# Substitutions in a minibinder against the beta subunit of pyruvate:ferredoxin oxidoreductase

The target is the beta subunit, or possibly one domain of it, from the family of pyruvate:ferredoxin and related 2-oxoacid:ferredoxin oxidoreductases.

Target sequence: MTRITELPVEERVLPGNRACAGCGLGIGLRAVAKALEGRAVLTVPASCLTVLGGMYPVTSVQMPWVNCAFPSTAAVATGIAAGLRATGRGEELTVLAMAGDGGTGDIGIQALSGAAERNDDLIYLCYDNEAYMNTGTQRSGSTPVGARTTTTWTGKRENPKDVPRIMEAHRVPYVAVTSAAFPTDVYDKVAKARSMRGLRYLHMHTSCPSGWGFDPALSVRLGKAAVECGIVILYEVEHGAFRLTGRSAALAKAGGALKPVDEYLAAQSRFRGLDAQAKAAIQAWVDERWTEALERHARGK

Starting binder sequence: MVKFGDPLSEEQLQRAREIAERKGLKLKPHQNGDVLYIYKEREDYDEVEFIIERDRETGEYFLSSEPDESHLKFINGEE

A model of the two together, with the target as the first chain:
């Protein structure tokens, strides 16, 4: 596990916009950029200003990128990777496809699944902030059950899509779940993905103050709380081998006890008004997923 | 009392830089001091406690995440 003191100190995502202070995407993106060492080409859906504008300035990203249509970031990345290979530059540059949760698990899943089937030589990173933040906070496939959005005014009825497990079903070489609240975990997983070939899928949980309804000051604490209560499970699957990582691995080593989800839910206005039965259902879903993760960790798959 | 997003005085910033010696925390500057990570070493990973950033437009430092009450009191000179 890389330590804070071992991270590259140069920022390729420029700091210091107070208007966007506390945005989890910025913290995570800094770690991503550090792991790429500036040797990457990004594909980003054609709303990069609105994706980052809900948080802070887009002009802060110091890497080349290609804007693409909302559903097509993986398809464009496939083409770039093929072009780099054809020109002998595939070892020189990493292709990174980035998209939010809606652009990944909803409208973008066809292109991602195609890239996974072909084992295209690219990293796909989903920055999952659990809604369509740049078009009015509509529900996505990643929106948690019980969460209110502009299209689920009484709370979403379905549990989130499990896109990491969908990528595992494609048997891609690398799948990882990480969190912007743990920048060294983000760094390690991007760095490992960069050292591999084929399709590498990363799912980065990213708190969103405006979309989730919490004080931006709490972005790091809330991201940490999501892991402490098992809402987010940090893990990787490398060539089919499953392993818990970071804080999730430490929780398993200490006996597997999680904090209740209650404090995590109470900190966010999108869950206001949940009754005890709904909270218990969320807790049961988390407990089931955590039990499964512990079993997978013990057996290595 | 400084709060999330408020500019730190030079004295408050100096106290924030000294917090590691007082609270068993570590401080690591990135980008020539434009980002300060305040963190705790754990057995298997480092845990970020809070972050200070420098505003690119004003040059002033601000808390980009909120420290706990004990850390805030120290930064404000109350400990």
């Amino acid at each position: 596990m890389t330590r804070i003191t071992e991270l590259p100190v140069e920022e390729r995502v420029l700091p210091g916009n107070r208007a966007c202070a506390g945005c989890g995407l910025g913290i995570g993106l800094r770690a991503v950029a550090k792991a790429l060492e500036g040797r990457a080409v990004l594909t980003v859906p054609a709303s990069c200003l609105t994706v980052l504008g809900g948080m802070y300035p887009v002009t802060s990203v110091q890497m080349p990128w290609v804007n693409c249509a909302f559903p097509s970031t993986a398809a464009v990345a496939t083409g770039i990777a093929a072009g780099l290979r054809a020109t002998g530059r595939g070892e020189e540059l990493t292709v990174l496809a980035m998209a939010g949760d809606g652009g990944t698990g909803d409208i973008g899943i066809q292109a991602l699944s195609g890239a996974a089937e072909r084992n295209d030589d690219l990293i796909y990173l989903c920055y999952d902030n659990e809604a369509y933040m740049n078009t009015g906070t509509q529900r996505s496939g990643s929106t948690p059950v019980g969460a209110r959005t502009t299209t689920t005014w009484t709370g979403k009825r379905e549990n989130p899509k499990d896109v990491p497990r969908i990528m595992e079903a494609h048997r891609v070489p690398y799948v990882a779940v990480t969190s912007a609240a743990f920048p060294t975990d983000v760094y390690d997983k991007v760095a490992k993905a960069r050292s591999m070939r084929g399709l590498r899928y990363l799912h980065m949980h990213t708190s969103c103050p405006s979309g989730w309804g919490f004080d931006p000051a709490l972005s790091v604490r809330l991201g940490k709380a999501a892991v402490e209560c098992g809402i987010v499970i940090l893990y990787e699957v490398e060539h089919g081998a499953f392993r818990l990582t970071g804080r999730s691995a430490a929780l398993a080593k200490a006996g597997g006890a999680l904090k209740p989800v209650d404090e995590y839910l109470a900190a966010q206005s999108r869950f206001r008004g949940l009754d005890a039965q709904a909270k218990a259902a969320i807790q049961a879903w988390v407990d089931e997923r955590w039990t499964e993760a512990l079993e997978r960790h013990a057996r290595g798959k | 009392m400084v709060k999330f997003g408020d500019p730190l005085s030079e004295e408050q910033l100096q106290r924030a830089r000294e917090i590691a010696e007082r609270k068993g925390l570590k401080l690591k500057p990135h980008q020539n001091g434009d980002v300060l990570y305040i963190y705790k070493e754990r057995e298997d990973y480092d845990e970020v406690e809070f972050i200070i950033e420098r505003d690119r437009e004003t040059g002033e430092y601000f808390l980009s995440s909120e420290p706990d009450e004990s850390h805030l009191k120290f930064i404000n000179g109350e400990e």

All structures and binding outcomes described here are computed predictions, not measurements.

## H30F and D55E

Binder H30, in the first strand, lies against target L7 and V9 and hydrogen bonds to target K34. Binder D55, in the third strand, touches target R18. Evaluated against the starting design, these substitutions greatly help predicted binding, and the mutant becomes the baseline.

F30 gives up the hydrogen bond but spreads across target I4, L7, P8, V9, E11 and K34, while E55 forms a salt bridge with target R18. A phenyl ring plausibly suits this largely nonpolar patch, and the longer acid probably reaches the arginine more easily. Either could account for the gain.

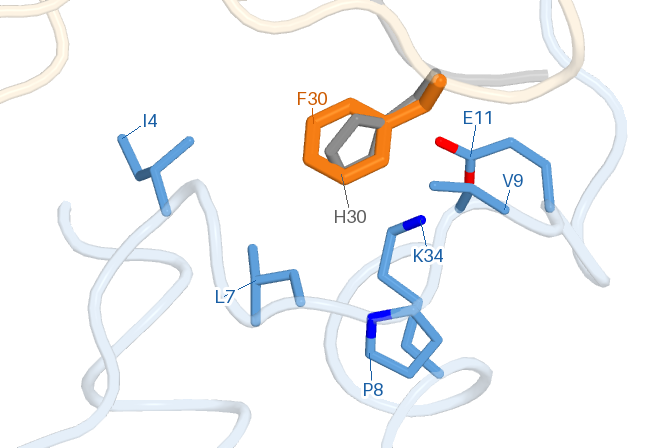
Binder H30F beside target I4, L7, P8, V9, E11 and K34, with the old side chain gray, the new one orange and target residues blue. Dashes in these pictures mark polar contacts in a single prediction; a bond that most other predictions lack is treated as absent in the text.

## E43D, S64Q and D68W

Binder E43, in a loop, forms a salt bridge with target K253 and a backbone hydrogen bond to target R3. Binder S64, in the fourth strand, pairs its backbone with target G22, and binder D68 grazes target R221. There is reason to expect that this mutant binds more weakly, so the baseline stands.

Q64 adds contact with target I27, and W68 remains peripheral. The shorter D43 loses the bridge to target K253, as does the neighboring binder D44, which may explain the decline.

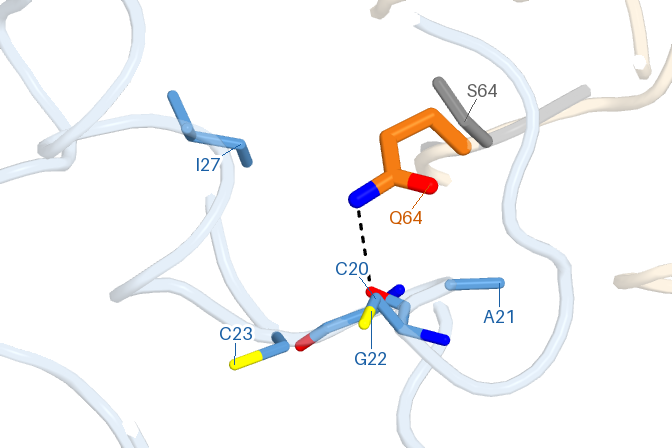
Binder S64Q with target C20, A21, G22, C23 and I27.

## Q31N and S65W

Binder Q31, in a loop, hydrogen bonds to the backbone of target V9 and E11. Binder S65, in the fourth strand, only brushes target V220. With both substitutions introduced, predicted affinity holds about steady, and the baseline is unchanged.

N31 preserves the hydrogen bonds. W65 reaches target I27, A180, A181, P183 and V220, while binder F30 slips off target E11. The contacts do not explain why the added nonpolar packing brings no net benefit.

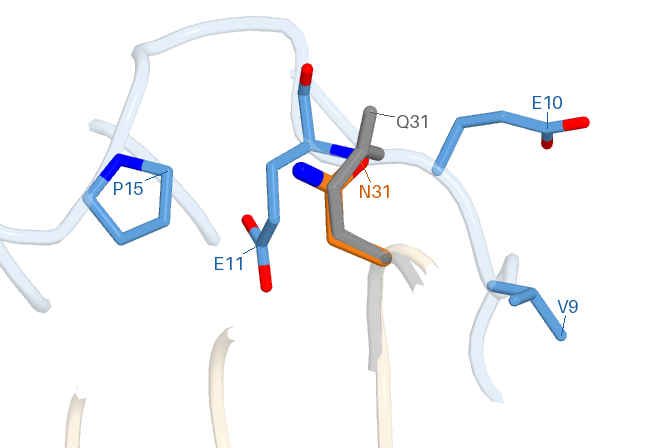
Binder Q31N with target V9, E10, E11 and P15.

## D34G and E66P

Binder D34, in the second strand, makes slight contact with target P15, and the binder's loop residue E66 rests on target A217. Under these substitutions, the interface is predicted to become weaker, and neither is kept.

Both new residues retain those contacts, although binder R56 loses a backbone hydrogen bond to target G16. The cause may lie in the binder's own conformation, since glycine loosens a strand and proline constrains a loop.

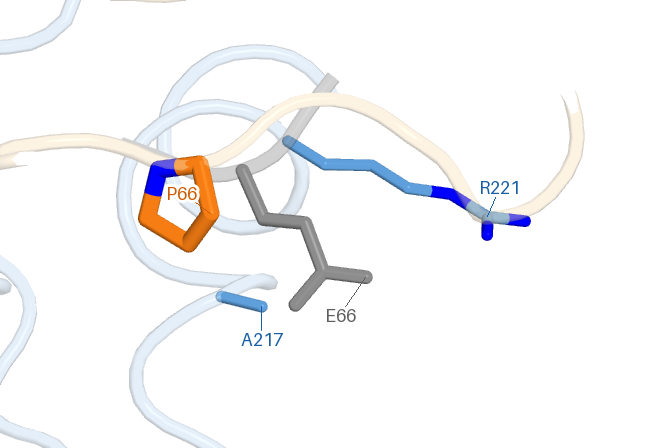
Binder E66P with target A217 and R221.

## E49F, E53A and F62W

In the binder's third strand, E49 grazes target K224, while E53 touches target P15, hydrogen bonds to the backbone of target G16 and forms a salt bridge with target R30. Binder F62, in the fourth strand, covers target G16, R18 and A21. In this binder, the substitutions sharply reduce predicted binding and are discarded.

F49 stays marginal, A53 cannot make the glutamate's polar bonds, and W62 has no stable contact with the target. Losing both neighboring holds on the target loop around G16 is a likely cause.

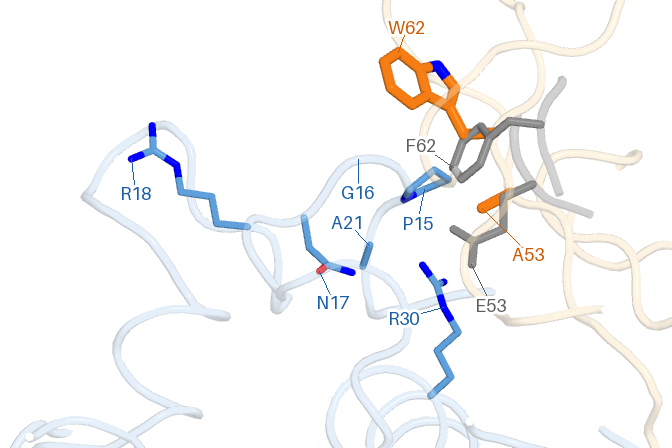
Binder F62W and E53A with target P15, G16, N17, R18, A21 and R30.

## Y39L and E43I

Binder Y39, in the second strand, sits against target I4, and binder E43 bonds to target R3 and K253. With these substitutions, the modelled complex seems much more loosely bound, and the baseline is retained.

The mutant cannot be placed reliably on the target, so its contacts are unknown. Leucine may cover target I4 less well than a ring does, and isoleucine cannot pair with the charge of target K253.

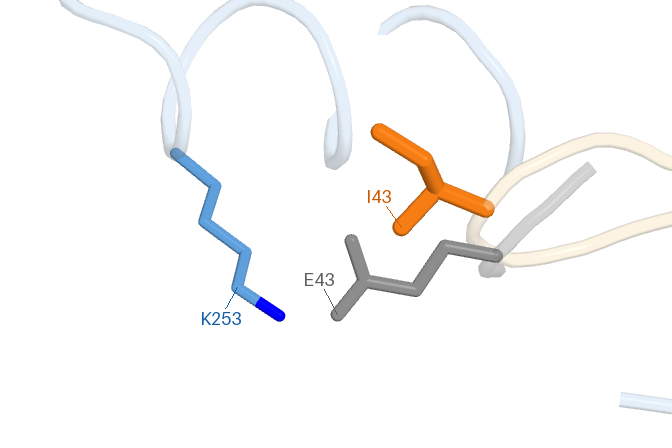
Binder E43I, overlaid on the baseline's pose, with target K253.

## D46R and E47A

Both acids lie in the binder's third strand. D46 forms a salt bridge with target R3 and hydrogen bonds to the backbone of target I4, while E47 forms a salt bridge with target K224. On evaluation, the substitutions severely hurt predicted binding and are not adopted.

No dependable binding arrangement emerges. R46 would put a positive charge beside target R3, and A47 would leave target K224 without its partner, so lost charge complementarity is a reasonable inference.

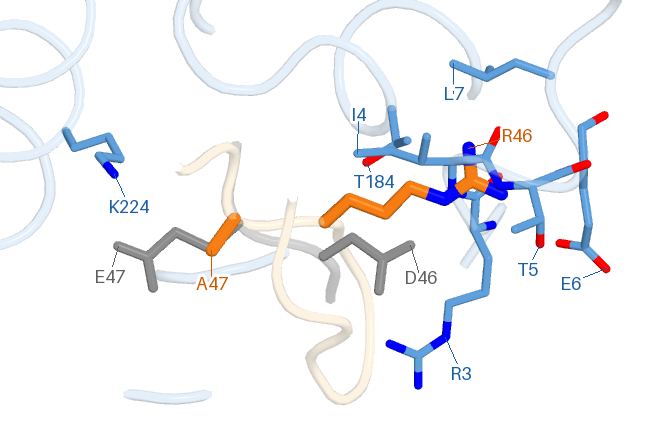
Binder D46R and E47A, overlaid on the baseline's pose, with target R3, I4, T5, E6, L7, T184 and K224.

## F4Y, F30I and Q31N

Binder F4, in a loop, nestles against target A21, G22, P216 and A217. Binder F30 spans the patch around target L7, and binder Q31 bonds to the backbone of target V9 and E11. There is reason to expect far weaker binding from this mutant, which leaves the baseline in place.

Y4 keeps its packing and adds hydrogen bonds to the backbone of target A21 and G22. N31 loses the bond to target E11, and I30 touches only target K34. Because Q31N was tolerated in an earlier combination, the uncovered nonpolar patch is the more likely problem.

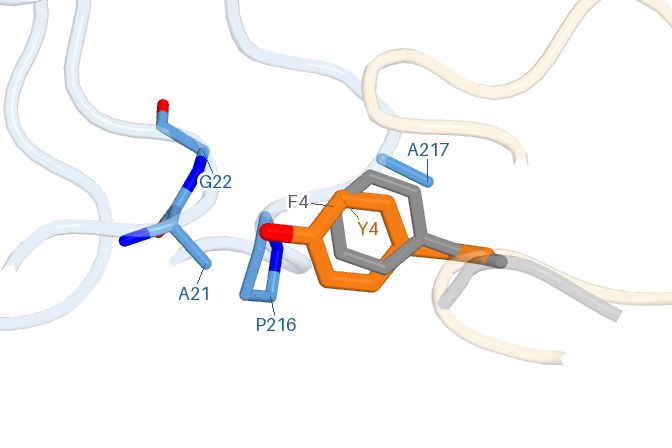
Binder F4Y with target A21, G22, P216 and A217.

## E57H and E66W

Binder E57, in a loop, has no persistent target contact, and binder E66 touches target A217. With these substitutions introduced, computed affinity is essentially level, and the baseline stays.

H57 remains clear of the target, and W66 simply inherits the contact with target A217. Binder R56 again loses its backbone bond to target G16, suggesting that this loss alone does not explain the result for D34G and E66P.

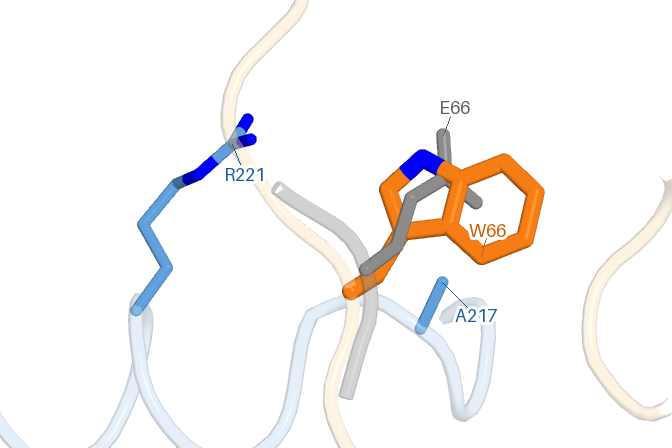
Binder E66W with target A217 and R221.

## F30D, R54E and L63V

Binder F30 covers the patch around target L7. Binder R54, in the third strand, skims target P15 and G16, and binder L63, in the fourth, skims target A21. Under these substitutions, the interface is expected to become far weaker, and none is carried forward.

The mutant's position on the target is uncertain. A small, charged aspartate is probably a poor match for the nonpolar patch, although the other changes could also disturb the binder's sheet.

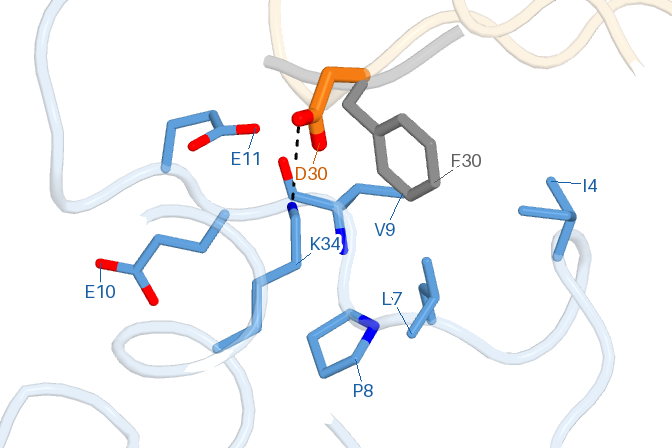
Binder F30D with target I4, L7, P8, V9, E10, E11 and K34.

## F30Y and Y39D

Binder F30 and Y39 both contact target I4, with F30 extending to target L7, P8, V9, E11 and K34. In this binder, the pair greatly reduces predicted binding, so the baseline stands.

The prediction does not settle on a trustworthy complex. D39 would replace a ring with a charge beside target I4, and Y30 might bury a hydroxyl. Tyrosine at position 30 cannot be judged separately from its partner.

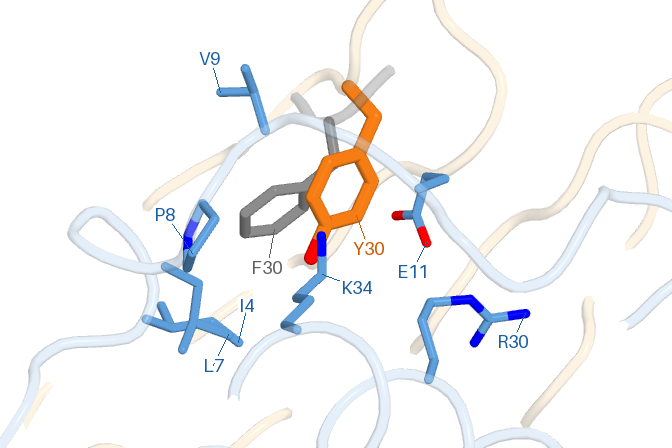
Binder F30Y with target I4, L7, P8, V9, E11, R30 and K34.

## Y39F and R42Y

In the binder's second strand, Y39 touches target I4, and R42 hydrogen bonds through its backbone to target R3. With these substitutions, the modelled complex seems more tightly bound, and this mutant is the new baseline.

F39 contacts target T5 as well as I4, and Y42 preserves the backbone bond. Binder K28 gains a hydrogen bond to target T5, and binder Y45 trades its bond to target R3 for one to R247. Retaining a ring at position 39, which leucine and aspartate did not, may allow close packing. Removing a positive charge near target R3 may also help.

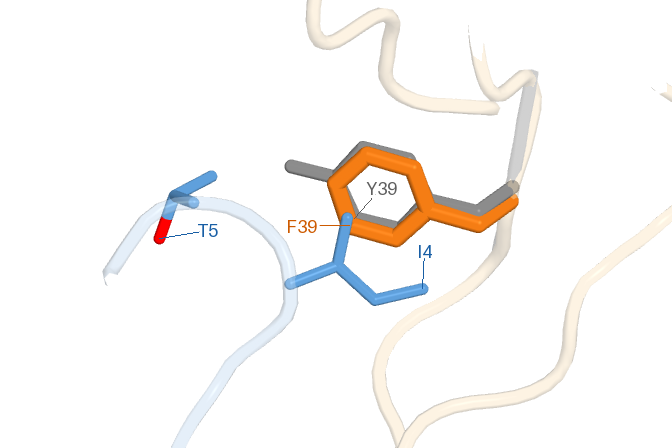
Binder Y39F with target I4 and T5.

## E60R and S64V

In the binder's fourth strand, E60 forms a salt bridge with target R18, and S64 pairs with the backbone of target G22. When evaluated, these substitutions hurt predicted binding badly and are dropped.

R60 makes no lasting contact, consistent with repulsion from target R18. V64 touches target I27 but loses the backbone pairing. Either loss could matter. Glutamine also reached target I27 from this position in a mutant predicted to be weaker.

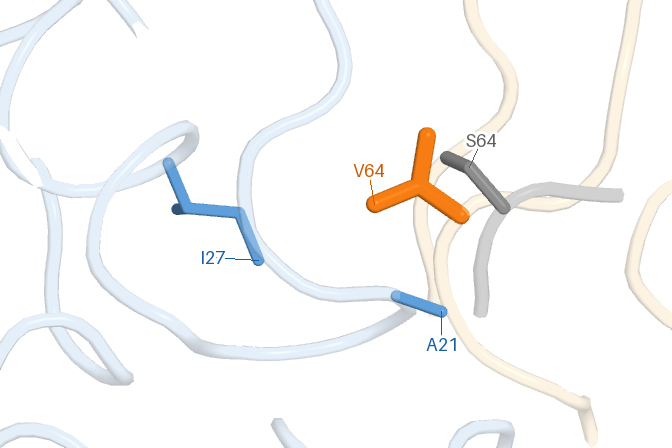
Binder S64V with target A21 and I27.

## F4Y and F30E

Binder F4 lies against target A21, G22, P216 and A217, and binder F30 occupies the patch around target L7. There is reason to expect that these substitutions make binding much weaker, and the baseline is kept.

Y4 retains its packing and hydrogen bonds to target G22. E30 forms a salt bridge with target K34, but abandons the nonpolar residues and sits near the like charge of target E11. Binder Q31 also loses hold of target E11. The new bridge apparently cannot replace the ring, though a cost from Y4 is not excluded.

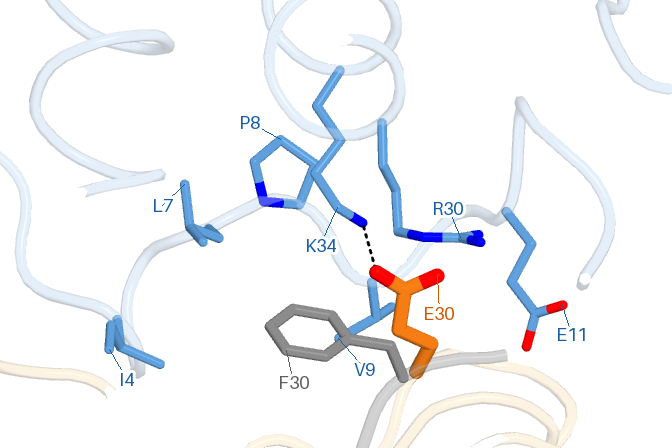
Binder F30E with target I4, L7, P8, V9, E11, R30 and K34.

## F4L and E49F

Binder F4 contacts target A21, G22, P216 and A217, whereas binder E49 only grazes target K224. With these substitutions introduced, predicted affinity stays about the same, as does the baseline.

L4 keeps that packing except at target A217, so an aliphatic side chain seems adequate here. F49 remains peripheral. Its tolerance points toward E53A, F62W or both as the source of the earlier decline.

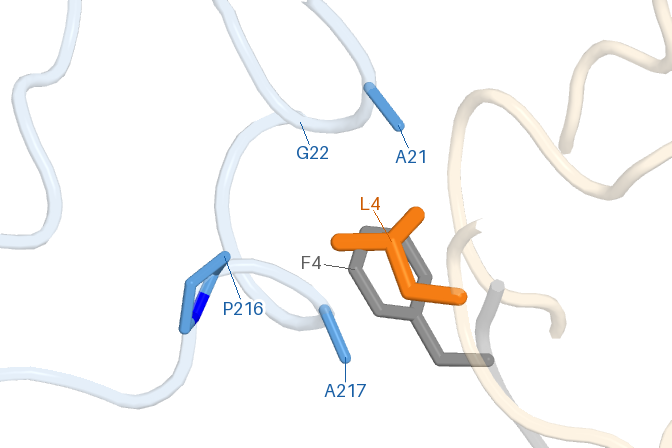
Binder F4L with target A21, G22, P216 and A217.

## K28A, P29E and D44L

In the binder's first strand, K28 touches target I4 and T5 and hydrogen bonds to the T5 backbone, while P29 brushes target V9. The binder's loop residue D44 forms a salt bridge with target K253. Under these substitutions, the interface is predicted to become stronger, and all are carried forward.

A28 keeps the packing without the hydrogen bond, and E29 remains marginal. L44 exchanges the salt bridge for contact with target A249 and A250, while binder E43 still pairs with target K253. Leucine plausibly suits this alanine-bearing helix face, and removing proline may favor the strand, but the contributions are not separable.

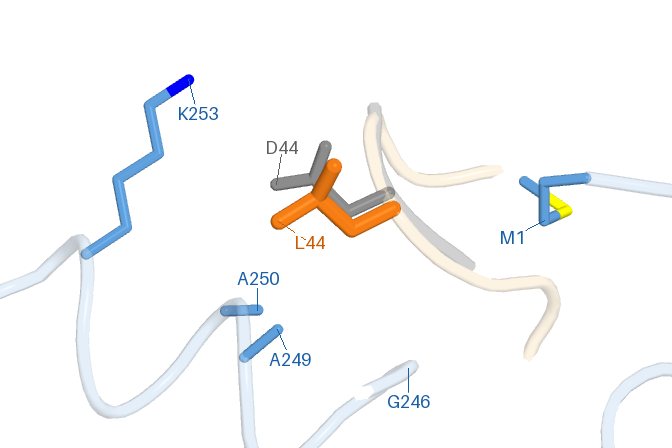
Binder D44L with target M1, G246, A249, A250 and K253.

## The resulting design

The best design combines K28A, P29E, H30F, Y39F, R42Y, D44L and D55E. It is predicted to bind far better than the starting design, and its interface is modelled with confidence.

Final binder sequence: MVKFGDPLSEEQLQRAREIAERKGLKLAEFQNGDVLYIFKEYELYDEVEFIIERERETGEYFLSSEPDESHLKFINGEE

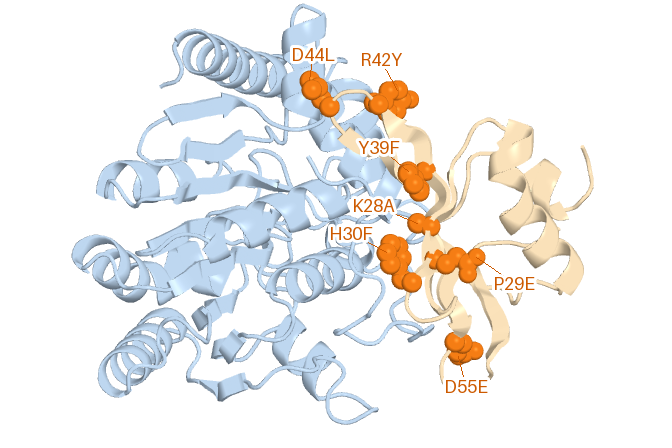
The final complex, with the target pale blue, the binder pale orange and side chains that differ from the start shown as orange spheres.

## What the predictions favor

The predictions favor nonpolar cover for the target's N-terminal segment, with binder F30 over target I4, L7, P8 and V9, and binder F39 against target I4 and T5. Hydrophobic side chains also suit binder position 4 (phenylalanine or leucine) near target P216, position 44 (leucine) against target A249 and A250, and position 62 (phenylalanine) over target G16 and R18.

The target's basic residues call for acids: binder D46 for target R3, E55 and E60 for R18, E53 for R30, E47 for K224, and E43 for K253. Binder Q31 adds hydrogen bonds to the backbone of target V9 and E11.

The predictions disfavor removing or reversing these charges, replacing the rings at binder positions 30 and 39 with acidic or aliphatic side chains, and probably enlarging positions 62 and 64. Added bulk at binder positions 49, 65 and 66 shows no clear benefit. Because every mutant combines substitutions, these preferences for individual positions remain inferences.